The target was a response regulator receiver domain-containing protein from Chitinophaga.

Target sequence: MKHTILHADDDTMFSRMVKLVLEQGGFEVHNAYDGESAWMLFNKMSFDSCLLDIRMPGLNGIDLGERIRNADKEVPIIYLSGEDPVLVEKEVFGRGGGNGYVSKSFRMKDLKTLLNKHLDIHQKQFKKWI

Starting binder sequence: SKKATLLGYLNILLTVLEMKDYIPSKEEIEEYEKIVEILKKRLPKYIKNIESNEEAIDVMKKRLKEAKKAN

Computed backbone of the complex, before any changes:
Amino acid sequence: MKHTILHADDDTMFSRMVKLVLEQGGFEVHNAYDGESAWMLFNKMSFDSCLLDIRMPGLNGIDLGERIRNADKEVPIIYLSGEDPVLVEKEVFGRGGGNGYVSKSFRMKDLKTLLNKHLDIHQKQFKKWI
Amino acid sequence: SKKATLLGYLNILLTVLEMKDYIPSKEEIEEYEKIVEILKKRLPKYIKNIESNEEAIDVMKKRLKEAKKAN
């Protein structure tokens, strides 16, 4: 069973490359290129985790994370952003409901490792409640 | 930051072009070449280790040239 990721980022080229790399790593990635489209896709499908950019037109990533967290208290939300983490950390882990933050400067192997770590934690918590 | 975004493009494109059994389409090659030109022009502004950046860009150009021959 492949782990399914919602990736919300308005940078279409970056998103396509992230999808290529993660899918070669065994993930199933669904890209949305703005916050409202990502929100609609989140409600239409089931995702094992969310990978959110912060700066998107309209509904930004923090607003999107808030909506997702209000709808699903357990799904891992990881922010992948070019922002300075010091400047956004409070919103990411507060209103944004985030479980992790990854700088866009990260090596892609490190992103795969982090995604697997958060999925593993989520699956253990989910199984404990069932 | 603009530096983190440019490093993101550098890292992800290097990763894509080093993927096994991936041969980008002609359209993808054109898009990747535009990214390489952006990196070449903008990345030195934010990174002082010019030799490391030039090496990474040269790898990208080599891989794109190889991909053109495969198409």

Nothing here was measured experimentally; all structures and effects on binding are computational predictions.

## Trial 1: Ile12 and Asp21

With Ile12→Val and Asp21→Gly in the binder, the modelled interaction got stronger. Ile12, in helix 1, had lain against a hydrophobic patch formed by the target's Phe14, Met17, Val18, Val21 and Met108. Valine, one carbon smaller, kept all of these contacts except Val21. Loop position 21 made no lasting contact before or after. Either an easier fit or a more flexible loop might have helped, and both changes entered the baseline.

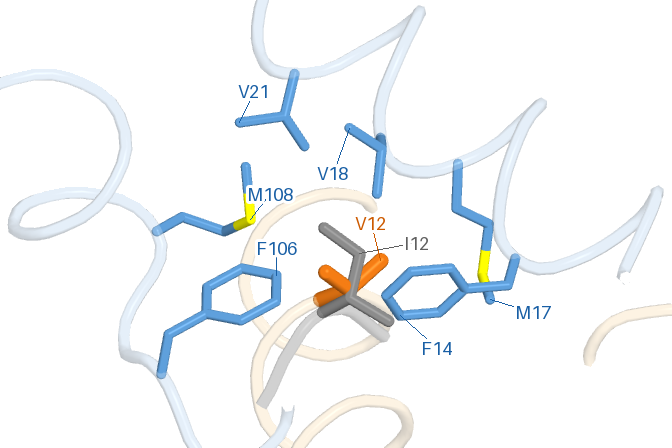
Ile12→Val, with the old side chain gray, the new one orange, and target Phe14, Met17, Val18, Val21, Phe106 and Met108 blue. The close-ups each come from a single predicted structure, whose polar contacts are dashed; the description keeps to bonds found in a majority of the models.

## Trial 2: Ala4 and Lys20

Ala4→Thr and Lys20→Asn brought a large predicted loss. In the baseline, Ala4 of helix 1 rested against target Gly82, while the backbone of loop residue Lys20 hydrogen-bonded to target Gln24. The variant could not be placed reliably, so its contacts were unknown. Threonine's branched side chain may have suited the helix less well than alanine.

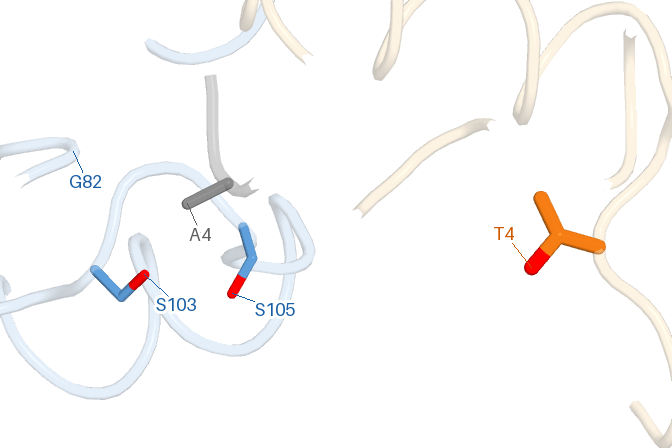
Ala4→Thr overlaid on the baseline pose, near target Gly82, Ser103 and Ser105.

## Trial 3: Asn11, Val12 and Thr15

The helix 1 changes Asn11→Ser, Val12→Met and Thr15→Met were computed to be highly unfavorable. Asn11 had hydrogen-bonded to the target backbone at Ser105 and Phe106, whereas the shorter serine only grazed Phe106 and Arg107. Met12 regained target Val21, and Met15 kept the contacts with target Val21 and Met108. Lost hydrogen bonds or crowding by the longer methionines could have accounted for the result.

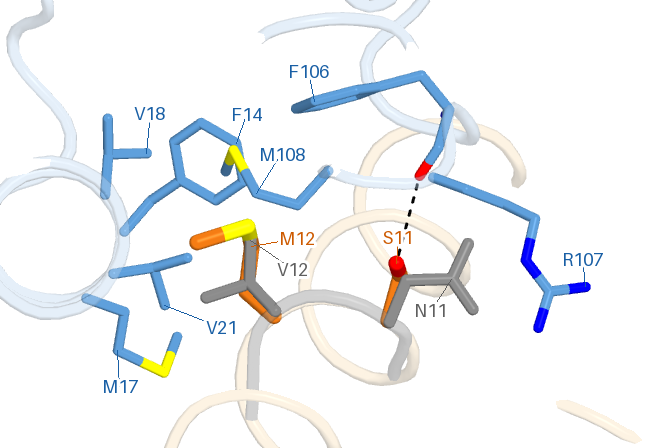
Val12→Met and Asn11→Ser, with target Phe14, Met17, Val18, Val21, Phe106, Arg107 and Met108.

## Trial 4: Ala4 and Asp58

Ala4→Glu with Asp58→Asn was predicted to be tolerated, without enough difference to replace the baseline. Glu4 stayed against target Gly82 and added hydrogen bonds to target Ser103 and Ser105; position 58, in helix 3, remained outside the interface. The new bonds may merely have repaid the cost of stripping water from a carboxylate.

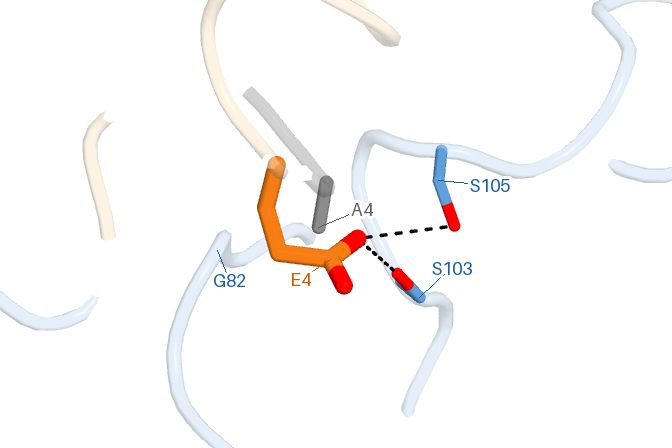
Ala4→Glu beside target Gly82, Ser103 and Ser105.

## Trial 5: Thr5 and Asn53

Thr5→Ile and Asn53→Glu gave a large predicted gain, and both were carried forward. Thr5, in helix 1, had no persistent partner, and isoleucine only brushed target Gly82. Position 53, in helix 3, engaged the target in neither form. The contacts did not explain the gain, although both new residues generally favor helices more than those they replaced.

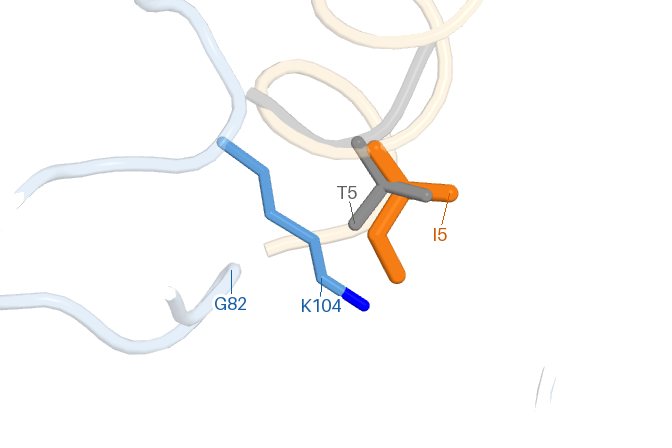
Thr5→Ile near target Gly82 and Lys104.

## Trial 6: Tyr9 and Thr15

After Tyr9→Phe and Thr15→Ser in helix 1, the modelled interaction got much weaker. Tyr9 had hydrogen-bonded to target Asp11 while lying against that residue, Phe14 and Met17. Thr15 had touched target Val21 and Met108. The changes removed a hydroxyl and a methyl group, respectively, but no dependable binding arrangement emerged, and neither removal could be singled out as the cause.

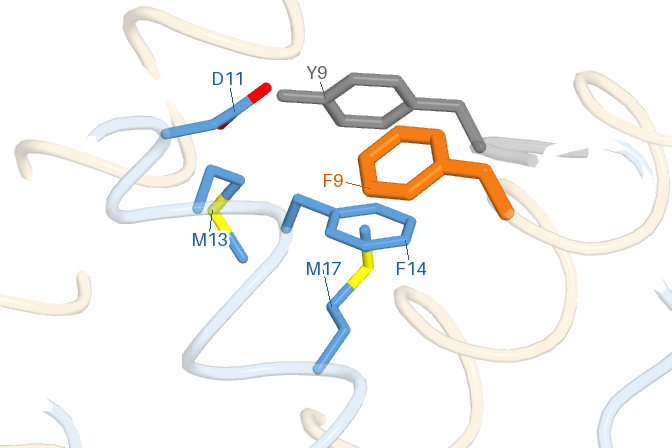
Tyr9→Phe superimposed on the baseline pose, with target Asp11, Met13, Phe14 and Met17.

## Trial 7: Ser1, Asn11 and Ile35

Together, Ser1→Phe, Asn11→Thr and Ile35→Phe were predicted to be severely damaging, and the binder's placement became uncertain. Ser1 had shared a backbone hydrogen bond with target Gly82, Asn11 had bonded to the target backbone, and Ile35 of helix 2 had met target Met13 and Met17. Threonine lacks asparagine's amide, suggesting a parallel with trial 3, though either new aromatic ring might also have interfered.

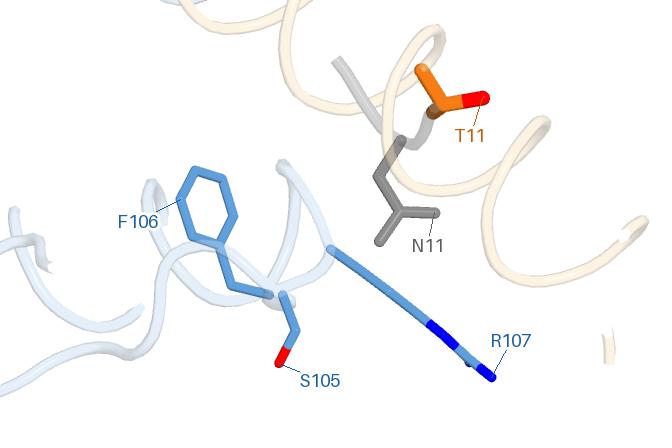
Asn11→Thr overlaid on the baseline pose, beside target Ser105, Phe106 and Arg107.

## Trial 8: Met19, Tyr22 and Glu31

For Met19→Val, Tyr22→Phe and Glu31→Lys, the predicted loss was large. In the binder's loop, Met19 had covered target Leu20, Val21 and Gln24, with Tyr22 also against Leu20. Glu31, in helix 2, had touched target Met13 and formed a salt bridge with target Arg16. The new contacts could not be established, but lysine might have repelled the arginine, and valine offered less reach than methionine.

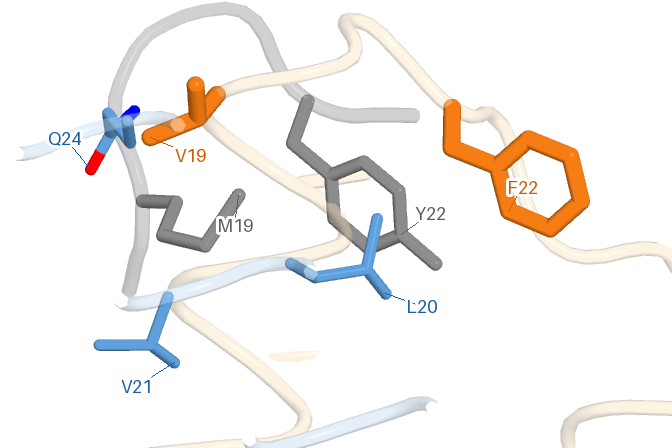
Met19→Val and Tyr22→Phe laid over the baseline pose, with target Leu20, Val21 and Gln24.

## Trial 9: Ser1, Leu13 and Val16

Ser1→Asp, Leu13→Phe and Val16→Met made the modelled interaction far weaker. Asp1 kept the backbone bond to target Gly82. In helix 1, Phe13 and Met16 both retained target Met17, and Met16 also reached target Leu20 and Val21. However, the binder's Tyr32 and Ile35 lost contact with Met17, suggesting that the added bulk displaced helix 2 from this shared partner.

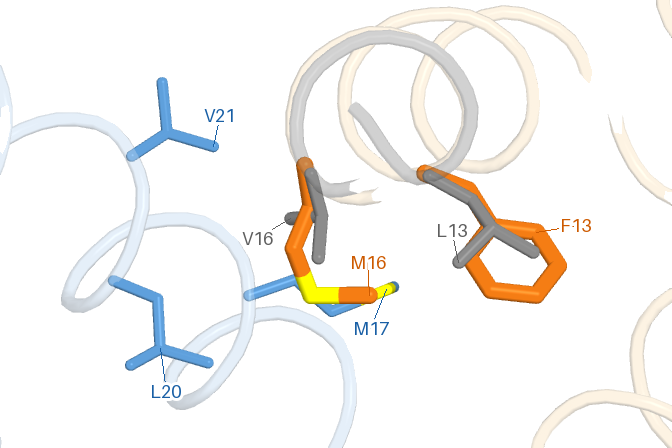
Val16→Met and Leu13→Phe, with target Met17, Leu20 and Val21.

## Trial 10: Ser1 and Tyr9

The pair Ser1→Asn and Tyr9→Asn was computed to be roughly neutral, and the baseline stood. The terminal backbone bond to target Gly82 survived. Asn9 lost the tyrosine's hydrogen bond and only skimmed target Asp11, Phe14 and Met17. Tyrosine therefore seemed dispensable in this setting, which cautioned against blaming trial 6 simply on that missing bond.

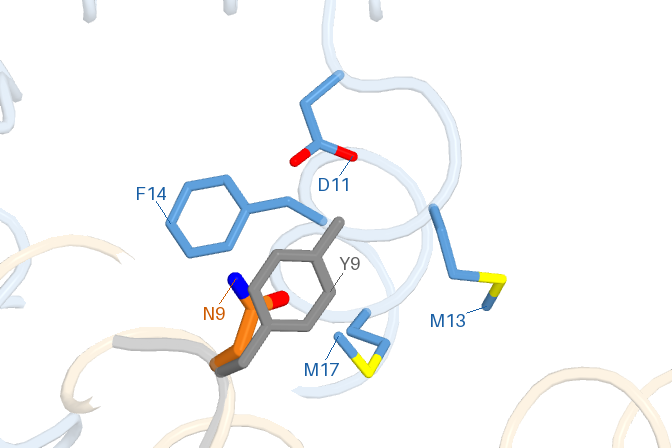
Tyr9→Asn near target Asp11, Met13, Phe14 and Met17.

## Trial 11: Ser1, Leu13 and Met19

Combining Ser1→Leu, Leu13→Arg and Met19→Glu was predicted to be very damaging, and yielded no trustworthy complex. Ser1 had bonded to target Gly82 through its backbone, while Leu13 had lain on target Met17, and Met19 on target Leu20, Val21 and Gln24. Placing charges against this largely nonpolar surface probably carried a desolvation penalty.

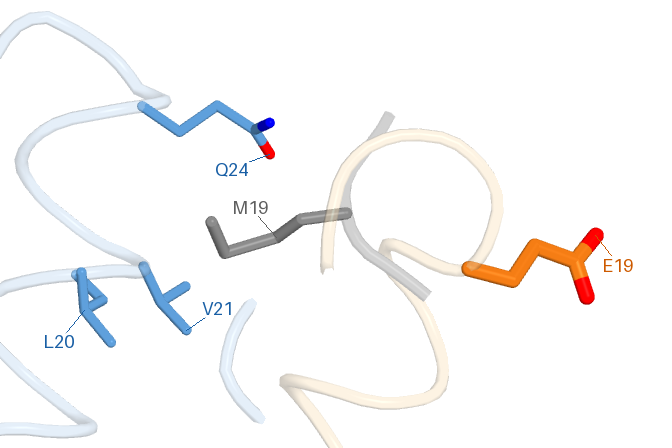
Met19→Glu superimposed on the baseline pose, beside target Leu20, Val21 and Gln24.

## Trial 12: Val12 and Leu13

Val12→Leu and Leu13→Ala led to a steep predicted loss. Leu12 kept valine's partners, but Ala13 scarcely reached target Met17. Elsewhere, binder Tyr9 traded its packing against target Asp11 and Phe14 for Met13, and binder Thr15 lost target Met108. Redistributing side-chain volume appeared to have unsettled the seating of helix 1.

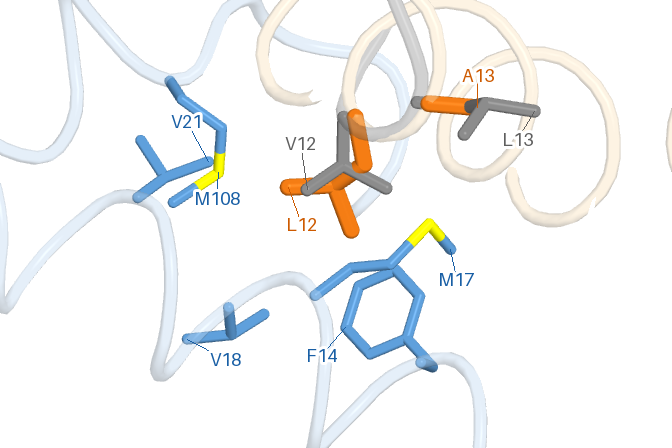
Val12→Leu and Leu13→Ala, with target Phe14, Met17, Val18, Val21 and Met108.

## Trial 13: Leu7 and Glu31

With Leu7→Tyr and Glu31→Trp, the modelled interaction got much weaker. Position 7, in helix 1, stayed against target Ser105. Trp31 touched target Met13 and Arg16 but could not reproduce the salt bridge, and binder Tyr9 lost its packing against target Asp11. The missing charge pair was a plausible contributor.

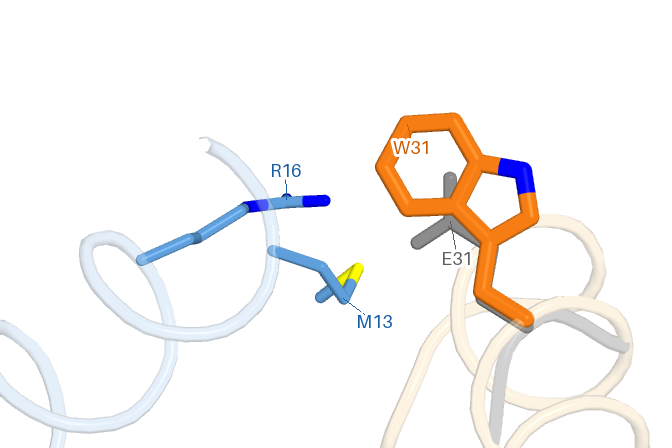
Glu31→Trp beside target Met13 and Arg16.

## Trial 14: Gly8 and Glu31

Gly8→Glu and Glu31→Asp were computed to be strongly unfavorable, leaving the binding geometry unresolved. Gly8, in helix 1, had come close enough to target Lys104 for a hydrogen bond between backbones, perhaps leaving no room for glutamate. Aspartate preserved the charge at position 31 but may have been too short to reach target Arg16.

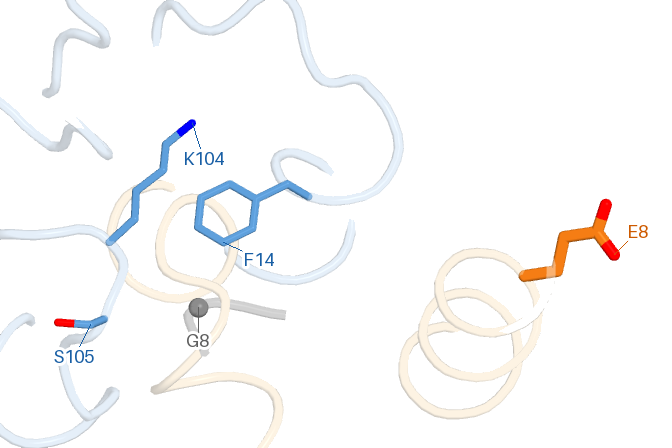
Gly8→Glu overlaid on the baseline pose, with target Phe14, Lys104 and Ser105.

## Trial 15: Glu28 and Tyr32

In helix 2, Glu28→Ala and Tyr32→Phe produced a predicted loss. Alanine gave up a glancing contact with target Leu20, while Phe32 kept tyrosine's contacts with target Met13 and Met17. These small differences offered no clear explanation.

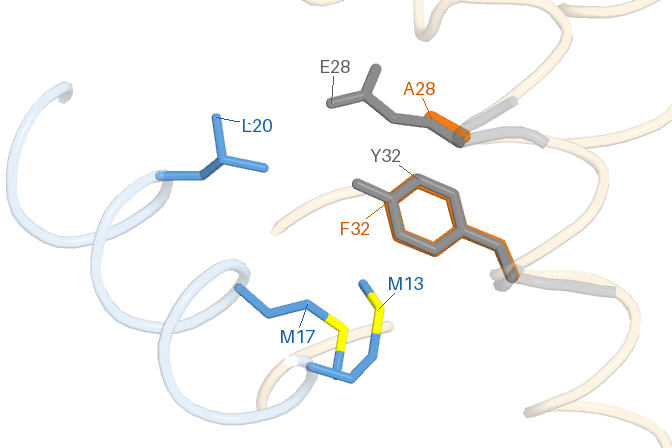
Tyr32→Phe and Glu28→Ala, with target Met13, Met17 and Leu20.

## Trial 16: Thr15, Ser52 and Glu55

Thr15→Ser, Ser52→Lys and Glu55→Lys were predicted to be advantageous and joined the baseline. Ser15 retained target Val21 and Met108, and the binder's neighboring Val16 gained contact with Val21. Positions 52 and 55, in helix 3, stayed outside the interface. Closer seating of helix 1 or the added positive charge might have helped. Serine had also appeared in trial 6, so its presence evidently did not dictate the outcome.

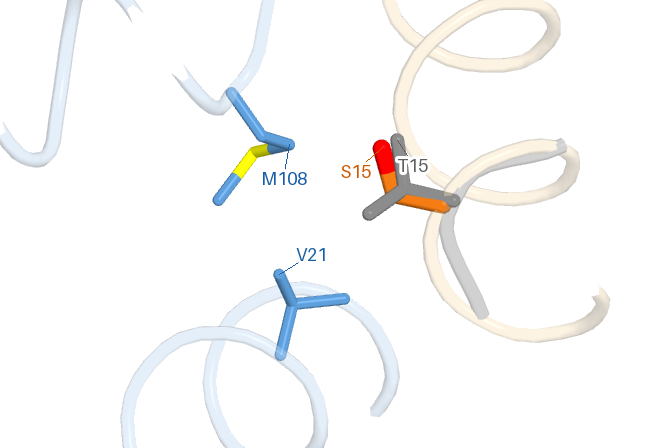
Thr15→Ser beside target Val21 and Met108.

## Trial 17: Ser1, Ser15 and Ile35

Following Ser1→Val, Ser15→Tyr and Ile35→Thr, the modelled interaction got far weaker, and the binder could not be positioned with confidence. Ser1 had bonded to target Gly82 through its backbone. Tyrosine may have been too large for serine's place against target Val21 and Met108, while threonine would have offered target Met13 and Met17 less nonpolar surface than Ile35 had.

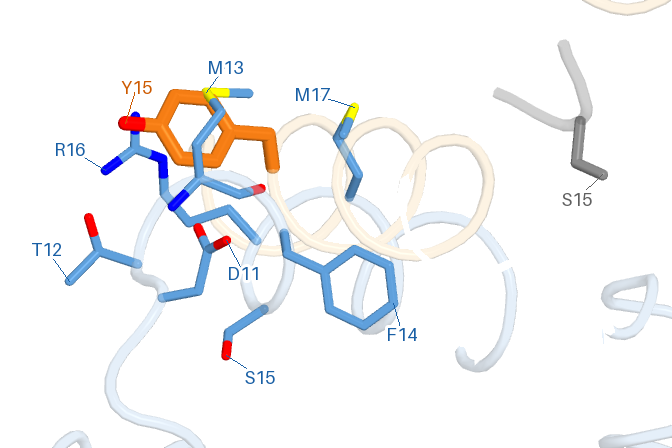
Binder Ser15→Tyr laid over the baseline pose, with target residues Asp11 through Met17.

## The resulting design

The best design came from trial 16, with a large predicted gain over the start. It carried Thr5→Ile, Ile12→Val, Thr15→Ser, Asp21→Gly, Ser52→Lys, Asn53→Glu and Glu55→Lys.

Final binder sequence: SKKAILLGYLNVLLSVLEMKGYIPSKEEIEEYEKIVEILKKRLPKYIKNIEKEEKAIDVMKKRLKEAKKAN

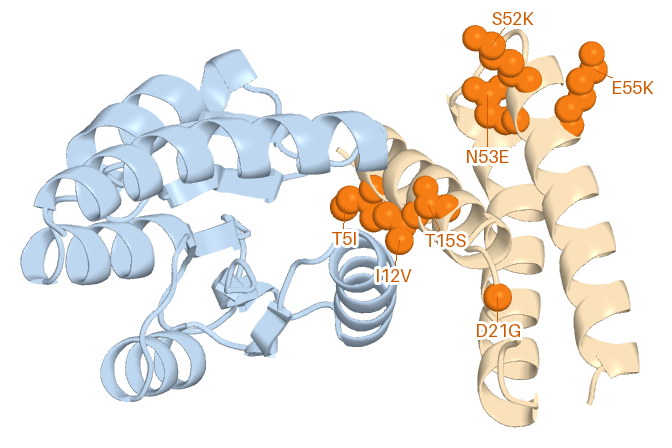
The final complex, with the target pale blue, the binder pale orange, and side chains differing from the start as orange spheres.

Because changes always came in groups, preferences at single positions remained inferences. Against the target's hydrophobic patch around Met17, the predictions favored compact side chains on binder helix 1: Val12, Leu13, Val16 and a small residue such as Ser15. The binder's Met19 and Tyr22 extended the nonpolar cover to target Leu20, and its Tyr32 and Ile35 covered target Met13 and Met17.

Among the polar contacts, the favored designs kept the amide of binder Asn11 against the target backbone and the carboxylate of Glu31 opposite target Arg16. Binder Ser1 and Gly8 supplied backbone bonds, while Tyr9 bonded to target Asp11 but appeared replaceable by asparagine. Helix-friendly residues at binder positions 5 and 53 accompanied the largest predicted gain. The predictions disfavored variants with extra bulk at binder positions 8, 12, 13, 15 or 16, charges at 13 and 19, or replacements for Asn11 and Glu31.